Editing a minibinder against a bacterial conserved domain protein

Our target was a bacterial protein annotated as a conserved domain protein, possibly just one domain of it. The site was a long, mostly helical surface where arginines lay among aromatic and aliphatic side chains.

Target sequence: MHLPVFDRNQGNIAKAKSLKSQAEHNLTAQLVSLRAEILEAVKNFEAARDALMIDDPGQLDAARKVRDKIRAAYELGGKPLIDVLDAQRAYRETFRLHIASRSSYWHSLYALNAAIGKQVLR

Starting minibinder, 93 residues: MTIEELRKKLEAQAAEVKKLEKEAEESDDFPKNKSSLKKAINELEKTVKEIEKVIDDDDIEDAAVMFAAQDLLEKAMEIAIKVEEKETAKQAA

Predicted complex (target, then binder):
Amino acid sequence: MHLPVFDRNQGNIAKAKSLKSQAEHNLTAQLVSLRAEILEAVKNFEAARDALMIDDPGQLDAARKVRDKIRAAYELGGKPLIDVLDAQRAYRETFRLHIASRSSYWHSLYALNAAIGKQVLR
Amino acid sequence: MTIEELRKKLEAQAAEVKKLEKEAEESDDFPKNKSSLKKAINELEKTVKEIEKVIDDDDIEDAAVMFAAQDLLEKAMEIAIKVEEKETAKQAA
Repeated sequence: MHLPVFDRNQGNIAKAKSLKSQAEHNLTAQLVSLRAEILEAVKNFEAARDALMIDDPGQLDAARKVRDKIRAAYELGGKPLIDVLDAQRAYRETFRLHIASRSSYWHSLYALNAAIGKQVLR
Repeated sequence: MTIEELRKKLEAQAAEVKKLEKEAEESDDFPKNKSSLKKAINELEKTVKEIEKVIDDDDIEDAAVMFAAQDLLEKAMEIAIKVEEKETAKQAA
């Protein structure tokens, strides 16, 4: 006994149902992955924002004031030029650290906006 | 180079930094602005090193040239940071 037409129609319906279910699971997996990407981007942004708040411009201003005081002391003859150059180097290092914190903040904001843009554009 | 020659070089570099600041404010050509500022910063770093080689520790006029060079280098770096932040802000929009 052979039922090829009936078997093929039932087999084709079962295959179509399986393909639909696989597509639904793939979509769900993509949505979970996108949500995780956004949550990670939010977490990274909040960490970079908090780090920038701790690396307060007040620290940079304090280093500048120290350098300016040593420049003034040099001009009055109370300190040698090498102390001024050392204070300038310390101030420039503080400046570099401040730049790095601002750069990290802006890059994390860009990454967050990109992750949100992927969700909206879908 | 003498300190006076370095002072004149620094005056030309200050004019260039002022020009680059205006261009950075008026133009969104970020690759050009970044490249021009990087070149100006590199030349200023060289000028600072040249002044350090010839500076008389006891001559306050020489020290003033060094301080002006350091302050100009800092200004050029601040402008470069603003260009990077403007570029990043446009990408985020």

Structures and binding scores alike came from computation, with nothing measured at the bench.

At the outset, the binder leaned mainly on its helix 3, which ran from target Tyr74 past Phe95 to Tyr110. Each step edited the best design so far, which I will call the incumbent.

1. We began with phenylalanine in place of Gln91, near the end of binder helix 3, and the edit was predicted to be beneficial. Glutamine had rested against target Tyr110, which the new ring only grazed. The gain may have arisen further along, where binder Ile81 met target Arg102 and Ser103, and binder Glu84 hydrogen-bonded to that serine. Phe91 was kept.

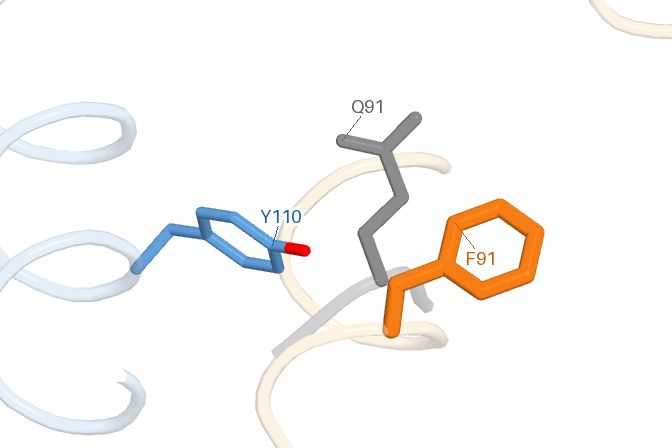
Phenylalanine (orange) in place of Gln91 (gray), with target Tyr110 (blue). Only one of the repeated predictions is pictured each time, with dashes for its possible hydrogen bonds; the text follows the consensus of the predictions, so the two can differ.

2. Phenylalanine in place of Pro31, in binder helix 2, was inferior by the score and was dropped. Neither residue held a lasting contact with the target. Binder Ile81 lost target Arg102 and Ser103, a distant effect with no evident local cause.

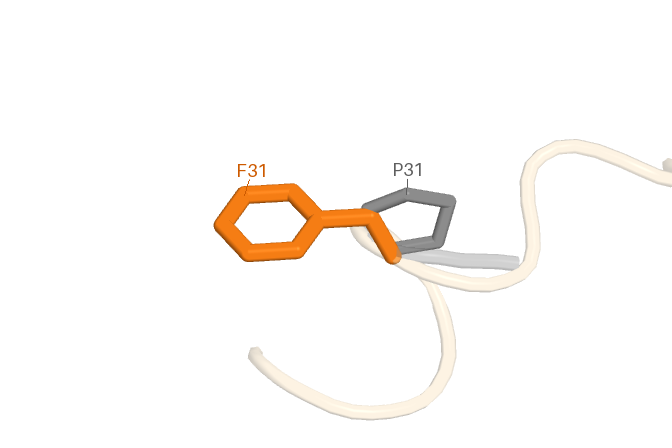
Phenylalanine in place of Pro31, with the old binder laid onto the new pose and no target residue nearby.

3. Aspartate in place of Lys82, in helix 3, brought a large predicted loss and was rejected. The lysine had only brushed target Arg102, yet the variant could not be placed reliably. Aspartate's poor fit to helices may have mattered more than that slight contact.

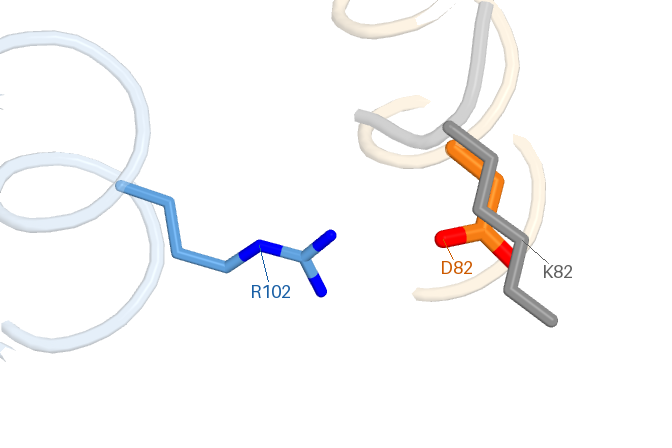
Aspartate in place of Lys82, with target Arg102.

4. Next came tryptophan in place of Glu74, in helix 3, which was predicted to destabilize the complex severely. Glutamate had formed a salt bridge with target Arg64, hydrogen-bonded to Tyr91, and lain against Tyr91 and Phe95. No dependable pose remained, plausibly because a bulky, neutral ring could not replace those polar interactions. Glu74 stayed.

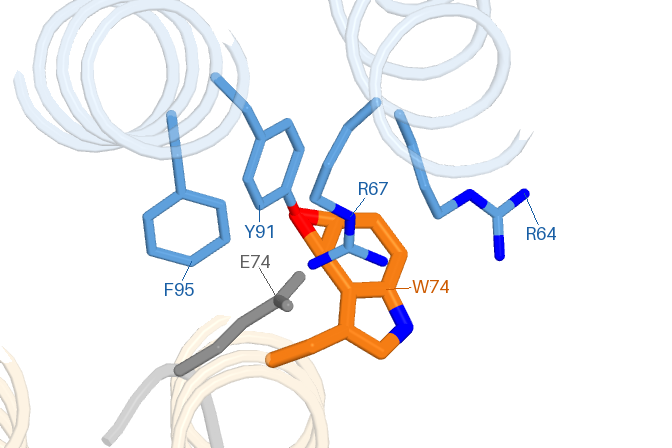
Tryptophan in place of Glu74, with target Arg64, Arg67, Tyr91 and Phe95.

5. With isoleucine in place of Ala63, early in helix 3, the design was far inferior by the score and was discarded. Isoleucine kept alanine's contact with target Tyr74 and added Leu81, but binder Ile60 lost target Glu75. The branched side chain may have wedged apart a close fit, so an added contact need not help.

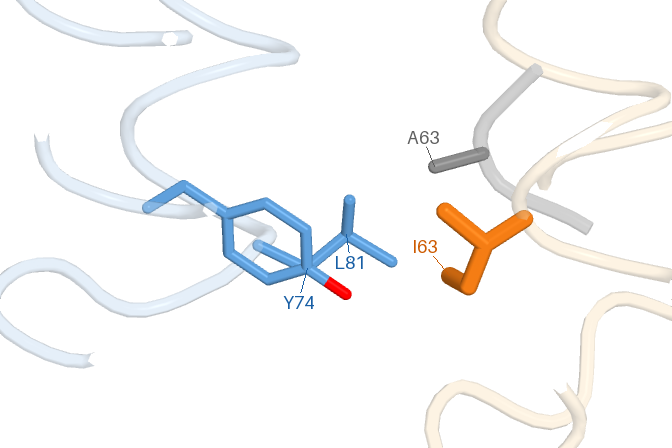
Isoleucine in place of Ala63, with target Tyr74 and Leu81.

6. Glutamate in place of Gln70, in helix 3, was predicted to stabilize the complex. The side chain stayed against target Gln88 but traded a hydrogen bond to Arg71 for packing and a salt bridge with Arg92. Binder Leu73 also reached that arginine, and binder Glu74 paired with target Arg67, although some packing was lost elsewhere. Adding negative charge with little change of shape probably suited this basic patch. This design became the incumbent.

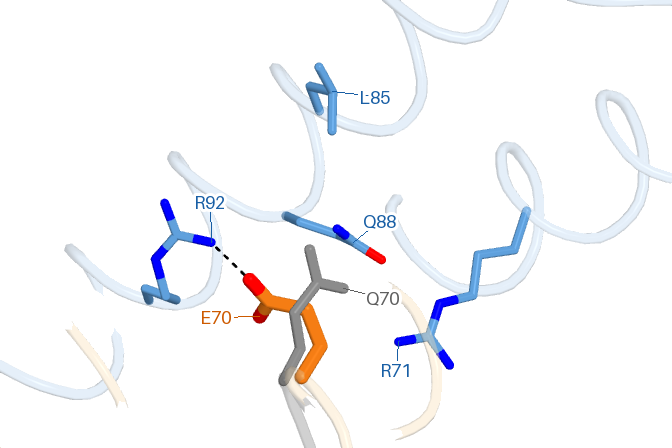
Glutamate in place of Gln70, with target Arg71, Leu85, Gln88 and Arg92.

7. Aspartate in place of Glu52, in helix 2, was predicted to be strongly deleterious and was not kept. Glutamate had formed a salt bridge with target Arg92, whereas aspartate merely skimmed Leu85, and binder Glu70 also lost its packing against that arginine. Since the charge was unchanged, the likely problem was reach: aspartate is one methylene shorter.

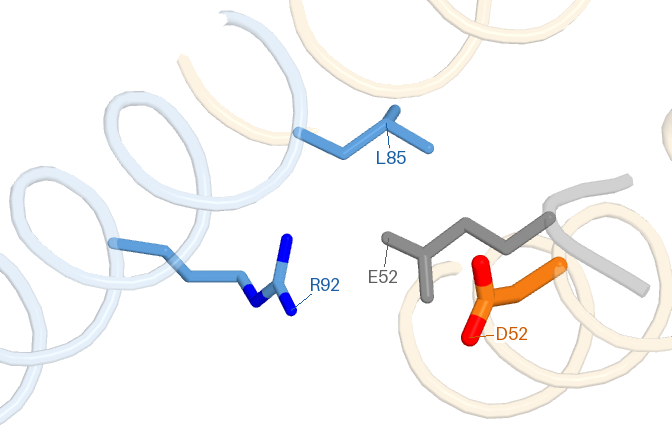
Aspartate in place of Glu52, with target Leu85 and Arg92.

8. Isoleucine in place of Glu84, in helix 3, was predicted to be neutral, so the incumbent stood. Both residues lay against target Arg102 and Trp106, and isoleucine added Ser103. Binder helix 2 gained contacts around target Trp106, His107 and Tyr110, while helix 3 lost others at target Tyr74, Glu75 and Leu85. The two ends may have offset each other.

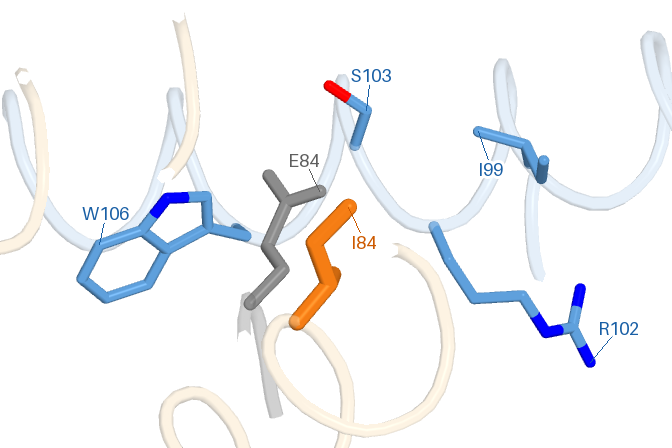
Isoleucine in place of Glu84, with target Ile99, Arg102, Ser103 and Trp106.

9. This step put methionine in place of Glu45 in helix 2 and, in helix 3, glycine in place of Ala63, histidine in place of Glu70 and alanine in place of Glu78. The result was about level by the score and was not adopted. The binder sat differently, without the salt bridges from Glu45 and Glu70 to target Arg96 and Arg92. Met45 met target Arg71, His70 lay against target Tyr91, Arg92 and Phe95, and the two small residues made little or no contact. With the pose changed, no edit could be judged alone.

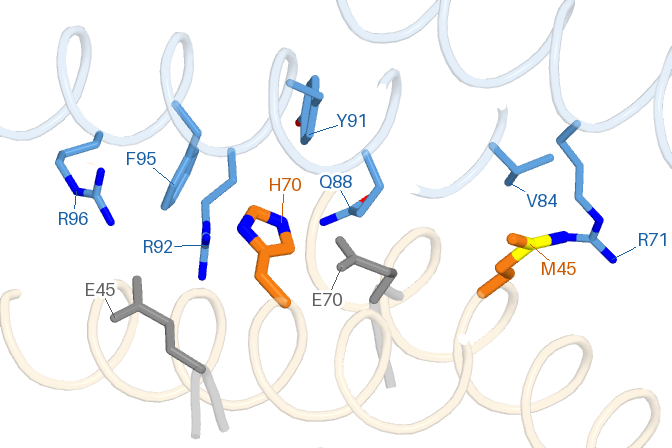
Histidine in place of Glu70 and methionine in place of Glu45, with target residues including Arg71, Tyr91, Arg92, Phe95 and Arg96.

10. Then came phenylalanine in place of Pro31, glutamate in place of Lys34 and aspartate in place of Asn42, all in helix 2, with proline in place of Ile60 in helix 3. Together they gave a predicted gain and were carried forward. The helix 2 positions, previously unengaged, now reached the target: Phe31 lay against target His107 and Tyr110, Glu34 hydrogen-bonded to target Ser103 and His107, and Asp42 formed a salt bridge with target Arg96. Pro60, like isoleucine, only grazed target Tyr74. Recall that Phe31 alone had been a predicted loss, so any benefit from it presumably depended on its companions.

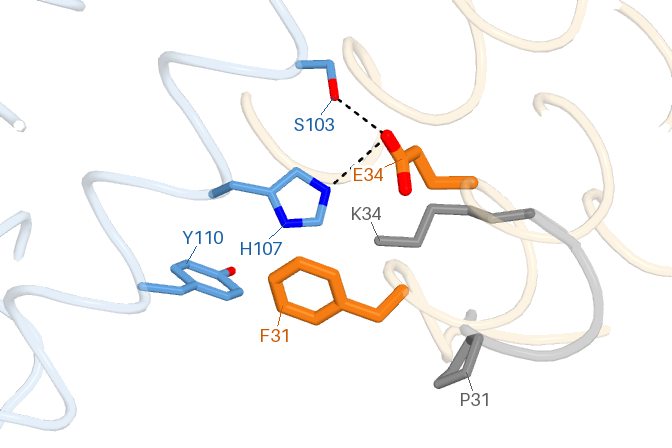
Glutamate in place of Lys34 and phenylalanine in place of Pro31, with target Ser103, His107 and Tyr110.

11. Lysine in place of Ala89, late in helix 3, left predicted binding essentially unchanged and was set aside. Neither residue engaged the target steadily, and a new contact between binder Phe91 and target Leu109 made no evident difference.

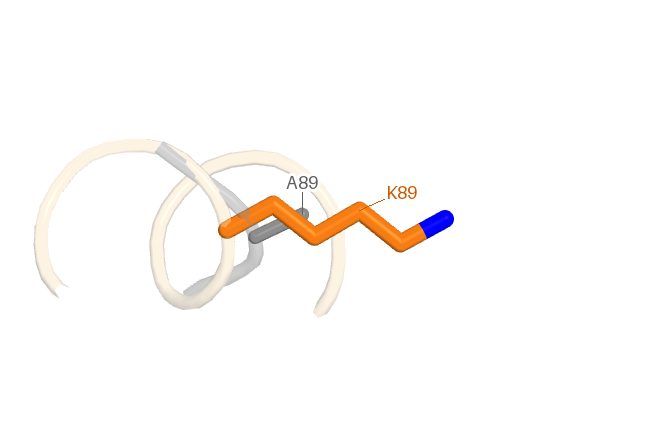
Lysine in place of Ala89, with no target residue close enough to draw.

12. Along helix 3 we then had proline in place of Glu70, tyrosine in place of Asp71, alanine in place of Glu74 and lysine in place of Glu87. The predicted loss was large, and the incumbent remained. The first three acids had paired with target Arg92, Arg71 and Arg67, respectively, and the fourth had hydrogen-bonded to target Tyr110. No trustworthy pose emerged. Lost charge pairing and a proline in mid-helix were both plausible causes.

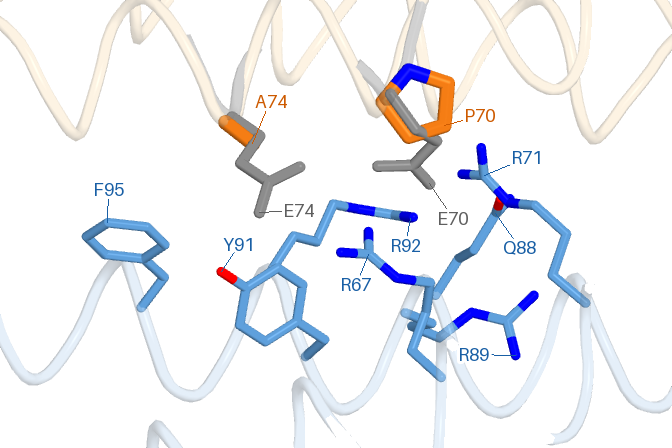
Alanine in place of Glu74 and proline in place of Glu70, laid onto the earlier design's pose, with target residues including Arg67, Gln88, Tyr91 and Arg92.

13. Glutamine in place of Glu45, in helix 2, was predicted to destabilize the complex and was dropped. The salt bridge to target Arg96 disappeared, and the binder took another pose, with glutamine against target Arg71. Methionine here had also accompanied a change of pose, suggesting that the charge helped to position the binder.

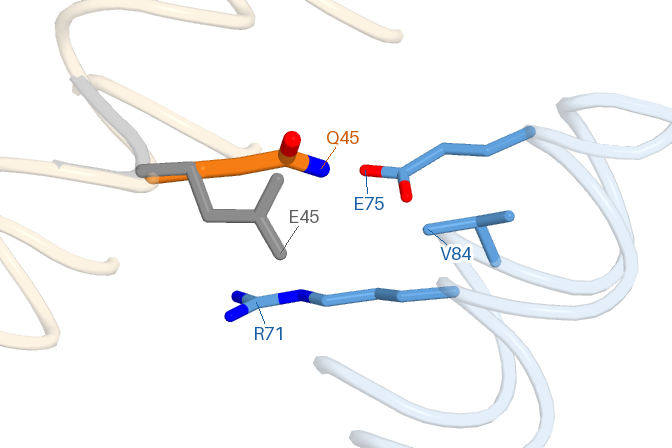
Glutamine in place of Glu45, with the old binder laid onto the new pose beside target Arg71, Glu75 and Val84.

14. Alanine in place of Lys53, in helix 2, was neither superior nor inferior by the score, and Lys53 stayed. Binder Glu74 gained a salt bridge to target Arg64, but position 53 had no stable target partner before or after.

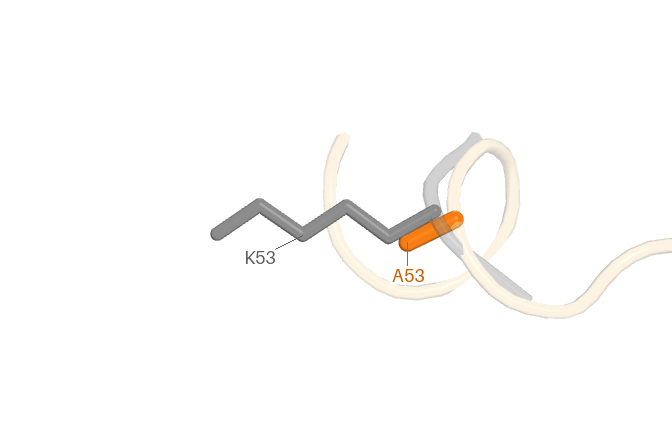
Alanine in place of Lys53, with no target residue nearby.

15. Tryptophan in place of Glu52, in helix 2, came with tyrosine in place of Phe67, tyrosine in place of Glu74 and leucine in place of Glu87, in helix 3. The set was predicted to be highly deleterious and was rejected. Glu52 had paired with target Arg89 and Arg92, Glu74 with target Arg67, and Glu87 had lain against target Trp106 and Tyr110. Phe67 had nestled among target Arg71, Tyr74, Leu81, Val84 and Gln88. The variant found no reliable placement, perhaps through lost salt bridges or crowding, though no single edit could be blamed.

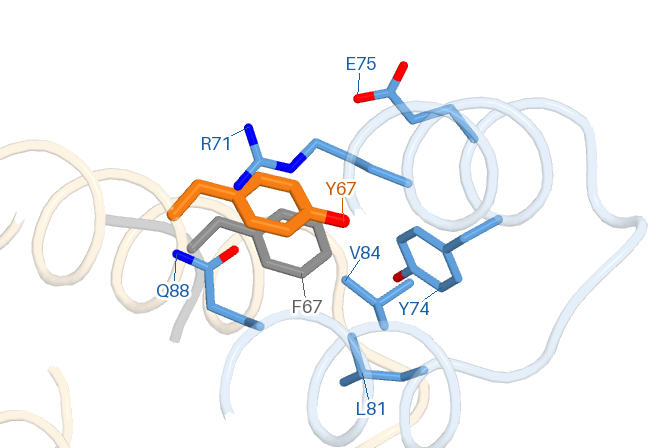
Tyrosine in place of Phe67, with target Arg71, Tyr74, Glu75, Leu81, Val84 and Gln88.

16. Glycine in place of Asp58, in the loop before helix 3, was predicted to be neutral and was not retained. Neither residue held on to the target. Target Leu81 simply changed partners, from binder Phe67 to binder Asp57.

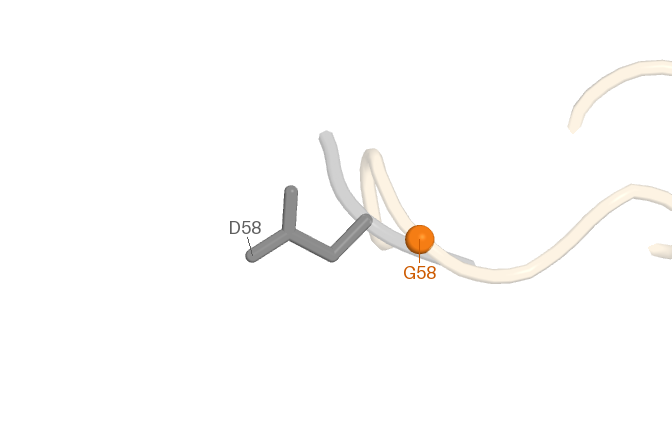
Glycine in place of Asp58, with no target residue within drawing range.

17. Isoleucine in place of Glu84, now tried on the newer incumbent, gave no clear predicted gain or loss, and Glu84 stayed. Glutamate had made a salt bridge to target Arg102 and a hydrogen bond to Trp106, whereas isoleucine rested against target Arg102 and Ser103. Nonpolar packing apparently made up for the polar bonds.

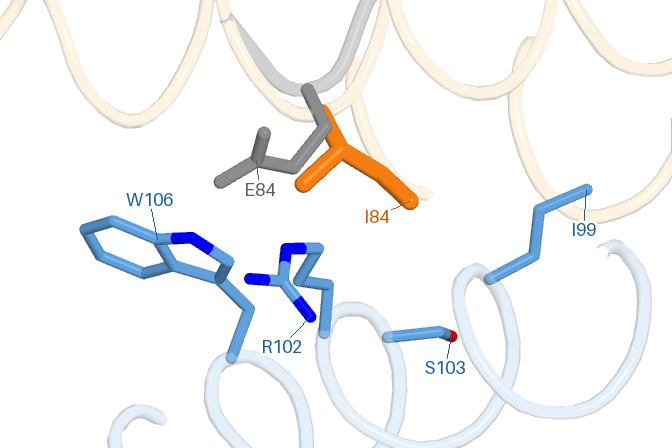
Isoleucine in place of Glu84, beside target Ile99, Arg102, Ser103 and Trp106.

The best design overall came from step 10 and was far superior to the start by the score, with a confidently predicted interface. Its new residues were Phe31, Glu34, Asp42, Pro60, Glu70 and Phe91.

Final sequence: MTIEELRKKLEAQAAEVKKLEKEAEESDDFFKNESSLKKAIDELEKTVKEIEKVIDDDDPEDAAVMFAAEDLLEKAMEIAIKVEEKETAKFAA

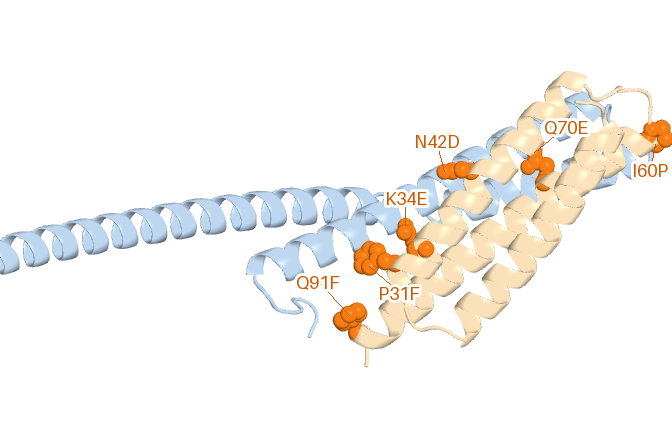
The final complex, with the target pale blue, the binder pale orange and the side chains that differ from the start as orange spheres.

So what did this target want? The predictions favored acids facing its arginines: binder Asp42 and Glu45 at target Arg96, binder Glu52 and Glu70 at target Arg92, and binder Asp71 and Glu74 at target Arg71 and Arg67. Position 52 appeared to need glutamate's full length, and positions 45 and 70 did better with glutamate than glutamine.

Beside these charges, the favored design kept a nonpolar strip, with a small Ala63 against target Tyr74, Phe67 by target Leu81 and Val84, and Met77 and Ile81 over target Phe95 and Ile99. At the far end, binder Phe31, Glu34 and Phe91 engaged the patch around target Trp106, His107 and Tyr110, although the first two were supported only as part of a group. Binder positions 53, 58, 84 and 89 tolerated the edits tried.

The predictions argued against bulk at binder positions 63 and 74, aspartate at 82, and stripping acids from helix 3 while putting a proline in its middle. What they favored was a close nonpolar fit, flanked by acids long enough to reach the target's arginines.